# Edits to a minibinder against a bacterial methylated-DNA--protein-cysteine methyltransferase

The target is a bacterial methylated-DNA--protein-cysteine methyltransferase, a repair protein that transfers alkyl groups from damaged DNA to one of its own cysteines. The binding site spans several helices and loops, where numerous arginines lie among glycines and nonpolar side chains.

Target sequence, which may represent a single domain: MSPQSVVQVATTEIGTPIGAMIAAASETHLLLFEFPHRRMIDTQFERVRRALDCELAPGDSPVFAMLRAQLDEYFAGRRREFTVPLHTPGTPFQMRVWAELQRIPCGTTTTYARVAEAIGQPNAVRAVARANGDNRIAIIIPCHRVIGSNGELVGYGGGLSRKRKLLDLEGRAEALSLFADGPTAARIGL

Starting minibinder, 94 residues: MSNFKIILEKDGKEYEVEVVEREEDALVLEVDLDGKEFTFDVGIDEDLEPPIFYPFVIAEEIKNEEENEKVKDFIDDFYDELVALAKEYLEENQ

Here is the predicted structure of the unmutated complex.
């Protein structure tokens, strides 16, 4: 058996306009960013611990400073994309779904069926919904942008109120971006 | 695939939970909460040893905050029991 050094993962709480969230990071990558659900958060910690053979403890990381700054910009409507480095190992199917979620532009939505089509598995709609709900990195991997086929909001681990708030914020940010980039914004004093 | 149903109890109230489908990476469960049937999943992460089992909300029937919270609260209340159910189901149907 080879000797191993134990990887250290810092955890912290990050306040946001939609509530406190729990983050976990190495020195270089964000591993978890999630709402503090009672038992589910313990499961997420266990996944990180076992996937990385690491120890988790309250502490700091340079990733948290980056995350806080980008979240501040996002909630202010000034940021539409995140550049925080992510490390989210999962099954090949999960990773295909999460990669596809990251392609959904801020201010837009898609459906579970369209995600299934995009990853080449159109018959896997419920499995896509499951992978979407099992997202390790809320907001940054934008699982909240996936809605029902008729435009309905459907279940969300952070609650439908939070899902609605995120979508409303992103819609407002999209409108401001169009005004800022065009002659209309100049003419109406924006 | 055999029917698999259990009774869960808390504070004198009973809940009937049924495994209604096995998928590659999950069990699909159903429960009656106050006269309405809800579905949810117990996900199975078999890439780890031992596997991790995680019940969570996926129900497409949830259209409002109250129902979303009701299913989440049920899962929180019976989290360990739902995990144990999934483990038992796999042992008996493997």
């Amino acid at each position: 058996m080879s000797p191993q050094s134990v990887v250290q993962v810092a955890t912290t709480e990050i306040g946001t306009p939609i509530g406190a969230m729990i983050a976990a990071a190495s020195e270089t990558h964000l591993l978890l960013f999630e709402f503090p659900h009672r038992r589910m958060i313990d499961t997420q910690f266990e996944r990180v611990r076992r996937a990385l053979d690491c120890e988790l403890a309250p502490g700091d990381s340079p990733v948290f400073a980056m995350l806080r700054a980008q979240l501040d910009e996002y909630f202010a409507g000034r940021r539409r994309e995140f550049t925080v480095p992510l490390h989210t190992p999962g099954t090949p199917f999960q990773m295909r779904v999460w990669a596809e979620l990251q392609r959904i532009p801020c201010g837009t939505t898609t459906t579970y069926a369209r995600v299934a089509e995009a990853i080449g598995q159109p018959n896997a709609v419920r499995a896509v919904a499951r992978a979407n709900g099992d997202n390790r990195i809320a907001i940054i991997i934008p699982c909240h942008r996936v809605i029902g086929s008729n435009g309905e909001l459907v279940g969300y681990g952070g609650g439908l109120s939070r899902k609605r708030k995120l979508l409303d914020l992103e819609g407002r940010a999209e409108a401001l971006s169009l005004f800022a980039d065009g002659p209309t914004a100049a003419r109406i004093g924006l | 695939m055999s029917n698999f149903k259990i009774i869960l109890e808390k504070d004198g109230k009973e809940y009937e939970v049924e495994v209604v489908e096995r998928e590659e990476d999950a069990l699909v469960l159903e429960v009656d909460l106050d006269g309405k049937e809800f579905t949810f999943d117990v996900g199975i992460d078999e890439d780890l040893e031992p596997p991790i089992f995680y019940p969570f909300v996926i129900a497409e029937e949830i259209k409002n905050e109250e129902e979303n919270e009701k299913v989440k609260d049920f899962i929180d209340d019976f989290y360990d029991e739902l995990v144990a159910l999934a483990k038992e189901y796999l042992e008996e149907n493997q």

All structures and binding outcomes described here come from computation, and none has been measured. Each trial edits the parent sequence, meaning the best design up to that point, and is judged against it.

## Trial 1: I52W

Binder Ile52, on strand 5, rests against target Glu46, Arg47 and Arg50, and is replaced by tryptophan. The edit is predicted to be strongly deleterious and is discarded. The variant cannot be placed reliably on the target, so its contacts are unknown. The indole ring is probably too large for the space between the strand and this target helix.

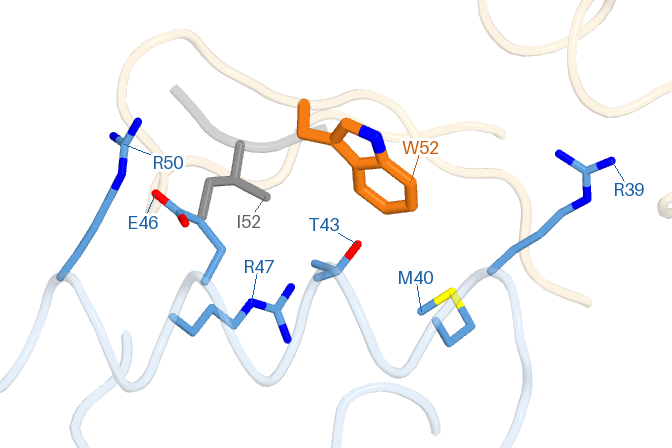
Close-up of I52W, with the old side chain in gray, the new one in orange and target residues, including Glu46, Arg47 and Arg50, in blue. Here and below, any dashes link polar atoms that lie close in one sampled model; a bond that most other predictions lack is treated as absent in the text.

## Trial 2: D41L

Leucine replaces binder Asp41, a strand 4 residue that forms salt bridges with target Arg126 and Arg130. The variant underperforms in silico by a wide margin, and Asp41 stays. No dependable model of the complex emerges. A likely cause is that leucine leaves two neighboring positive charges without a carboxylate they share.

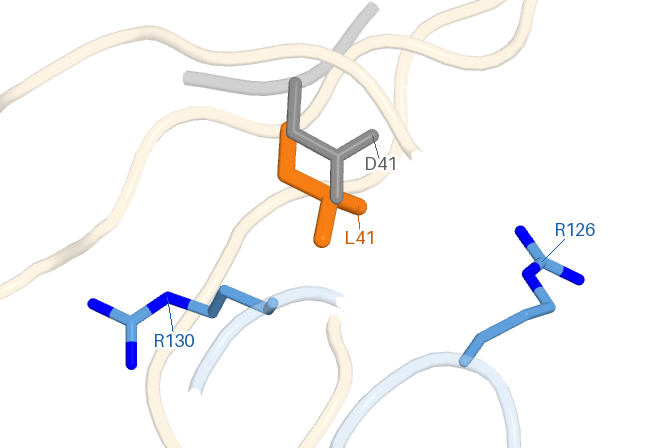
The D41L edit beside target Arg126 and Arg130.

## Trial 3: E60M

Binder Glu60, a loop residue that only grazes target Ala129 and Val154, becomes methionine. This design is predicted to bind much more tightly and becomes the parent sequence.

Met60 lies against target Tyr112, Val125 and Ala129. That largely nonpolar patch presumably suits a flexible hydrophobic side chain better than a carboxylate, which is costly to remove from water. Elsewhere, binder Glu23 gains a salt bridge to target Arg126, binder Lys72 hydrogen-bonds to the backbone of target Tyr156, and binder Asp76 meets target Arg39.

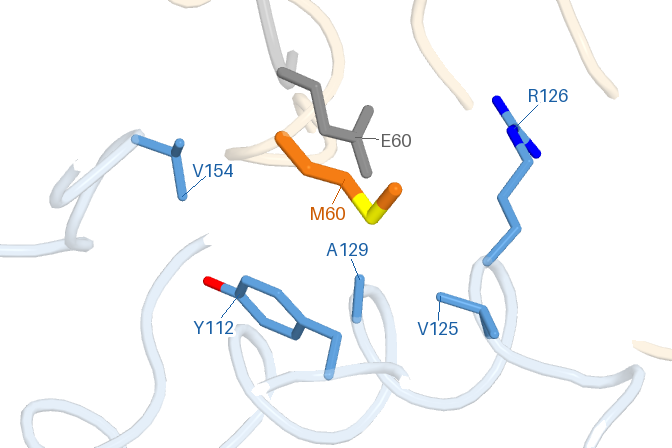
The E60M edit with target Tyr112, Val125, Arg126, Ala129 and Val154.

## Trial 4: M60L and Y79I

Binder Met60, which contacts target Tyr112, Val125 and Ala129, becomes leucine. On helix 1, binder Tyr79, which touches target Arg39 and Met40 and hydrogen-bonds to Thr43, becomes isoleucine. The pair is computed to be highly unfavorable, and neither edit is kept.

Leu60 no longer reaches target Val125, while Ile79 retains only target Arg39, and binder Glu49 loses a backbone hydrogen bond to target Arg50. Reduced reach at either edited position could account for the result, but the two effects cannot be separated.

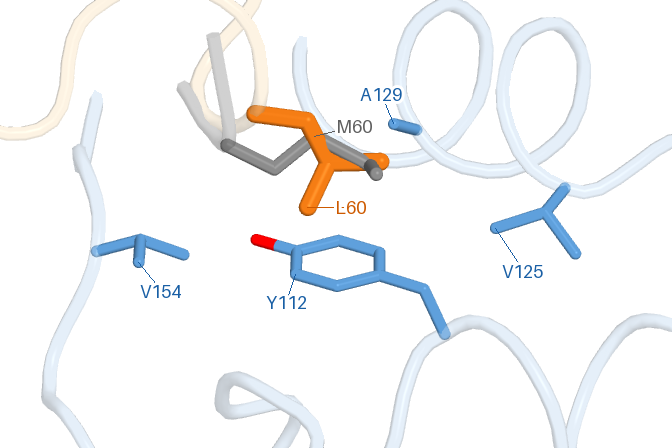
The M60L edit with target Tyr112, Val125, Ala129 and Val154.

## Trial 5: F56Y

Binder Phe56, on strand 5, leans on target Arg130, and the change to tyrosine adds a hydroxyl group. The edit is predicted to be neutral, so the parent sequence stands. Tyr56 contacts target Gly133 instead of Arg130, which suggests an exchange of contacts of similar value.

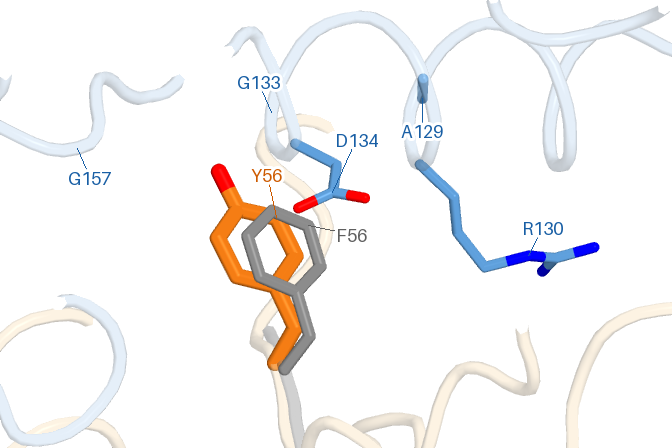
The F56Y edit near target Ala129, Arg130, Gly133 and Asp134.

## Trial 6: F53L

Leucine replaces binder Phe53, a strand 5 residue with no persistent target contact. The edit is predicted to destabilize the complex markedly and is dropped.

Leu53 likewise makes no lasting contact. Binder Pro50 stops resting on target Arg50, binder Lys72 shifts its hydrogen bond from the backbone of target Tyr156 to that of Gly157, and binder Glu65 gains one to the backbone of target Ser161. These mixed changes do not explain so large an effect. Phe53 may instead support the binder's own core, holding its neighbors Ile52 and Tyr54 in position.

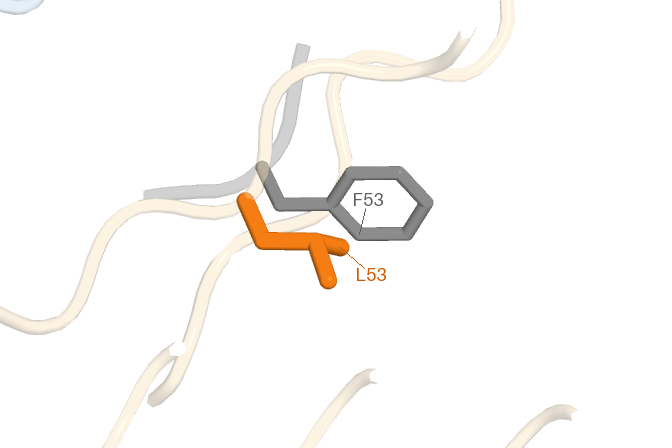
The F53L edit, with no target residue near enough to be drawn.

## Trial 7: L48V

Binder Leu48, in a loop that touches target Arg50, is shortened to valine. The variant performs about as well as the parent sequence in silico and is not adopted.

Val48 contacts target Arg50 and Ala51, and binder Asp47 meets target Gly90. A backbone hydrogen bond to target Arg50 is gained at binder Pro51 and lost at Glu49. The loop appears able to rearrange with little net effect.

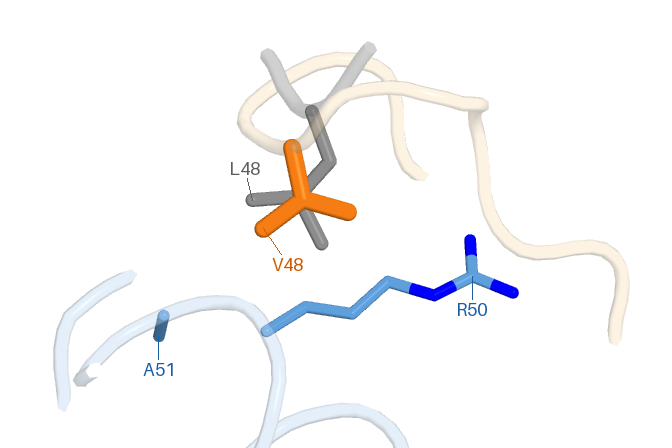
The L48V edit beside target Arg50 and Ala51.

## Trial 8: E23R and E65T

Binder Glu23, on strand 2, pairs with target Arg126 and Arg130 and becomes arginine. Binder Glu65, on helix 1, touches target Leu160 and becomes threonine. Much weaker binding is predicted, and both edits are rejected.

The modelled placement is too uncertain for contacts to be assigned. Repulsion between Arg23 and the two target arginines is a plausible cause, although threonine, which is poorly suited to helices, may also contribute.

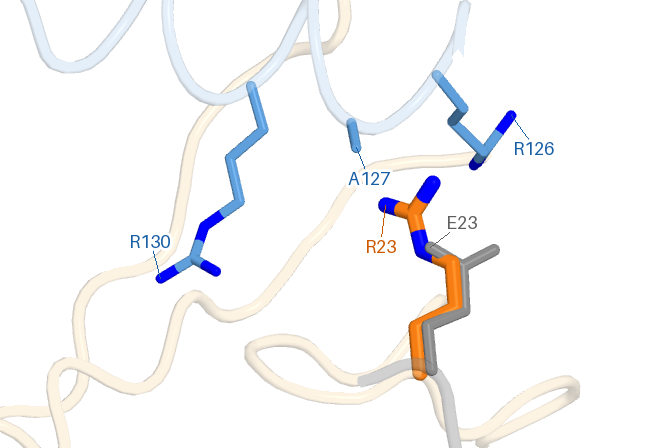
The E23R edit with target Arg126, Ala127 and Arg130.

## Trial 9: D25E and F56M

Binder Asp25, a loop residue salt-bridged to target Arg130, becomes glutamate, while binder Phe56, which lies against the same arginine, becomes methionine. The combination is computed to be favorable, and both edits enter the parent sequence.

Glu25 now contacts target Thr91 in place of the arginine. Met56 touches both target Arg130 and Gly133, whereas phenylalanine and tyrosine each reach only one in trial 5. Binder Ile58 loses contact with target Ala129. Flexible methionine may follow the helix surface more closely than a ring, but neither edit is tested alone, so the gain belongs to the pair.

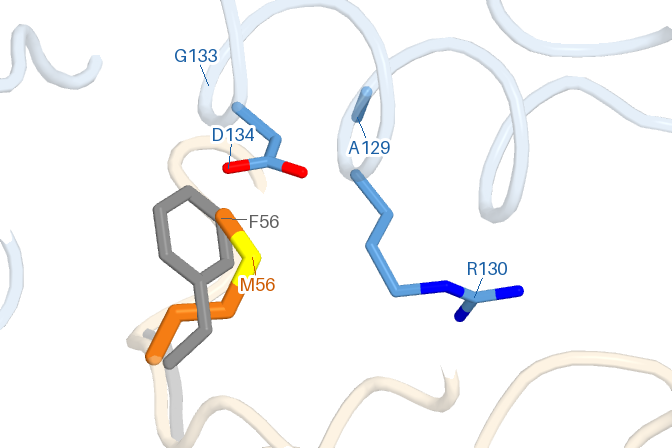
The F56M edit with target Ala129, Arg130, Gly133 and Asp134.

## Trial 10: E23D and I58Y

Binder Glu23, which bridges target Arg126 and Arg130, is shortened to aspartate. Binder Ile58, in a loop against the same two arginines, becomes tyrosine. The design underperforms in silico and is set aside.

Asp23 keeps only the Arg130 salt bridge, and Tyr58 contacts target Arg126 and Ala129. Binder Glu61 also releases target Arg126, and binder Ala59 trades contact with target Val154 for a backbone hydrogen bond to Gly155. New contacts with target Asp134 and Ser161 appear as well. The loss of two salt bridges to Arg126 may outweigh these gains, with either edit potentially responsible.

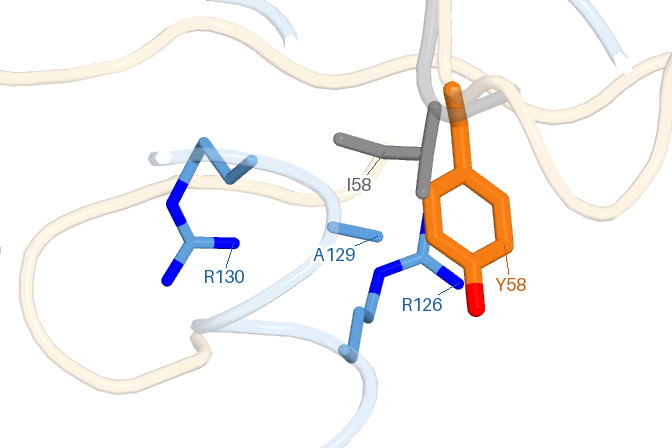
The I58Y edit near target Arg126, Ala129 and Arg130.

## Trial 11: D73R

Arginine replaces binder Asp73, a helix 1 residue that forms a salt bridge with target Arg38. The edit is predicted to be deleterious and is not carried forward.

Arg73 finds no stable partner on the target. Binder Asp77 picks up a salt bridge to target Arg38, but binder Glu69 and Asp76 lose theirs, and Lys72 loses its contact with that arginine. The charge reversal seems to disturb the whole acidic patch that accommodates Arg38.

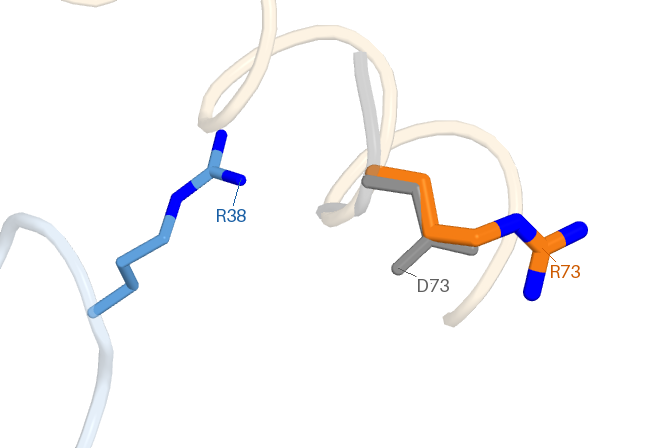
The D73R edit beside target Arg38.

## Trial 12: E61M

Binder Glu61, a loop residue that lies along target Arg126 and pairs with its charge, becomes methionine. Predicted binding is essentially unchanged, and Glu61 is retained. Met61 still touches Arg126 but cannot form the salt bridge. This ion pair may add little, perhaps because binder Glu23 and Asp41 already engage the same arginine.

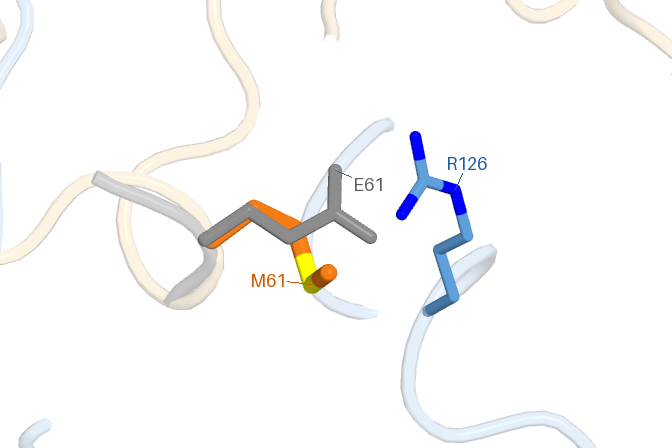
The E61M edit next to target Arg126.

## Trial 13: I58N

Binder Ile58, in contact with target Arg126 and Arg130, is changed to asparagine. The edit is predicted to stabilize the complex and joins the parent sequence.

Asn58 stays against Arg126 and hydrogen-bonds to its backbone. Binder Ala59 gains contact with target Tyr112, binder Met60 reaches target Arg126, and binder Lys72 bonds to the backbone of target Gly157. Contact with target Gly155 and salt bridges to target Glu152 and Arg38 are lost. The compact amide probably anchors the loop and helps seat its neighbors, outweighing those losses.

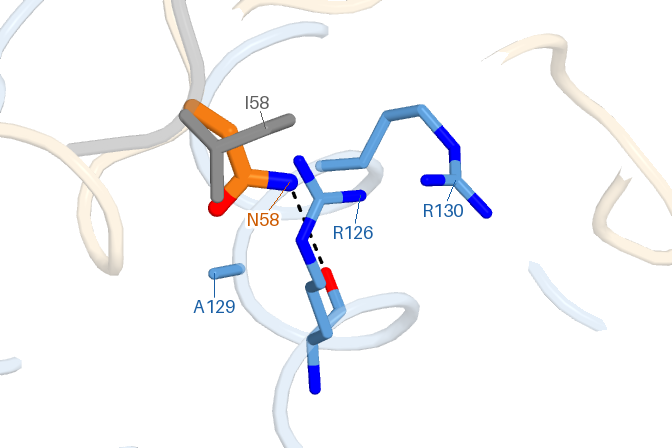
The I58N edit with target Arg126, Ala129 and Arg130.

## Trial 14: E46P

Proline replaces binder Glu46, a loop residue without a consistent target contact. The computed effect is neutral, leaving the parent sequence as it is. Pro46 only brushes target Thr91, so the position probably contributes little to the interface with either side chain.

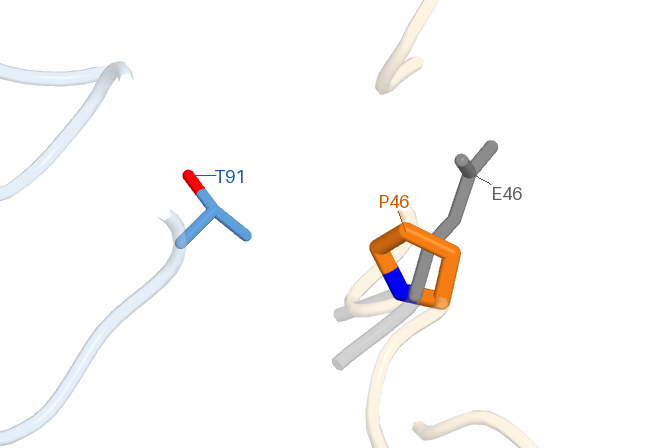
The E46P edit near target Thr91.

## Trial 15: D41E

Binder Asp41, which forms salt bridges with target Arg126 and Arg130 and also sits closely against Arg130, is lengthened to glutamate. The variant is predicted to bind more weakly and is not kept.

Glu41 preserves both salt bridges but loses the close packing with Arg130. Binder Val28 separates from target Arg126, and binder Asp76 no longer lies against target Arg38 and Arg39. Together with the larger penalty for leucine, this suggests that the position needs both a negative charge and a short side chain.

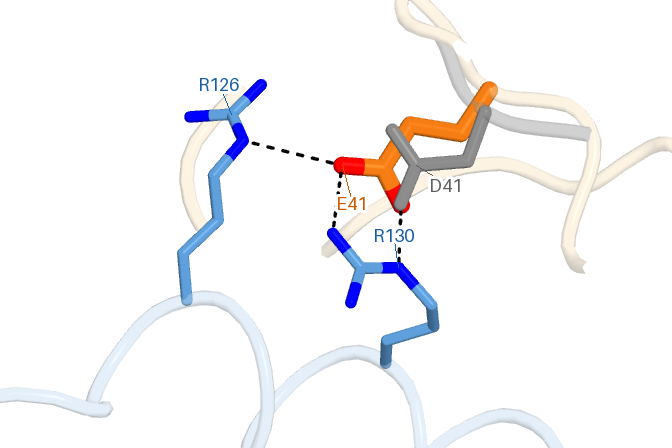
The D41E edit with target Arg126 and Arg130.

## D25E, F56M, I58N and E60M together

The best design overall is that of trial 13. It carries D25E, F56M, I58N and E60M, and it greatly outperforms the starting minibinder in silico.

Final sequence: MSNFKIILEKDGKEYEVEVVEREEEALVLEVDLDGKEFTFDVGIDEDLEPPIFYPMVNAMEIKNEEENEKVKDFIDDFYDELVALAKEYLEENQ

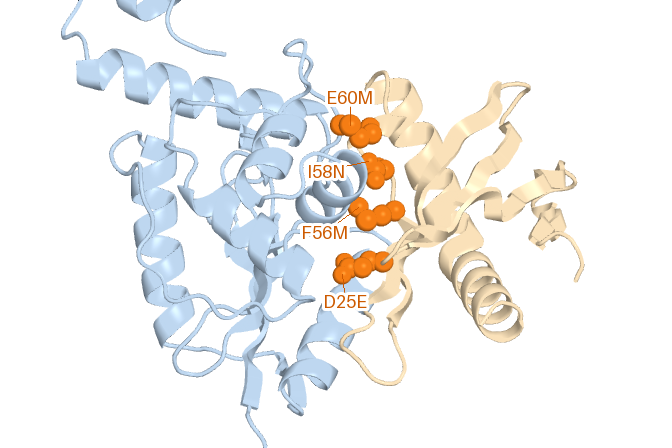
The whole final complex, with the target in pale blue, the binder in pale orange and side chains that differ from the start as orange spheres.

## What the predictions favor at this site

The predictions favor acidic side chains facing the target's arginines. Binder Glu23 and Asp41 share target Arg126 and Arg130, with aspartate preferred at position 41, while acidic residues on helix 1 face target Arg38 and Arg39. Not every salt bridge matters equally, since the one from binder Glu61 appears dispensable.

Beside these charges, the models favor methionine at binder position 60, against target Tyr112, Val125 and Ala129, and asparagine at position 58, bonded to the backbone of target Arg126. Binder Glu25 and Met56 are favored as a pair. On the other side of the interface, binder Ile52 fits against target Glu46, Arg47 and Arg50, and binder Tyr54 and Tyr79 cover target Met40, although neither tyrosine is tested alone.

The predictions argue against a bulky ring at binder position 52, a nonpolar or longer side chain at 41, charge reversal at 73, and shrinking Phe53, even though it makes no lasting target contact. Paired edits also suggest caution in changing Glu23 or shortening Met60 and Tyr79. Binder loop positions 46, 48 and 61 tolerate the replacements tried, with no predicted gain.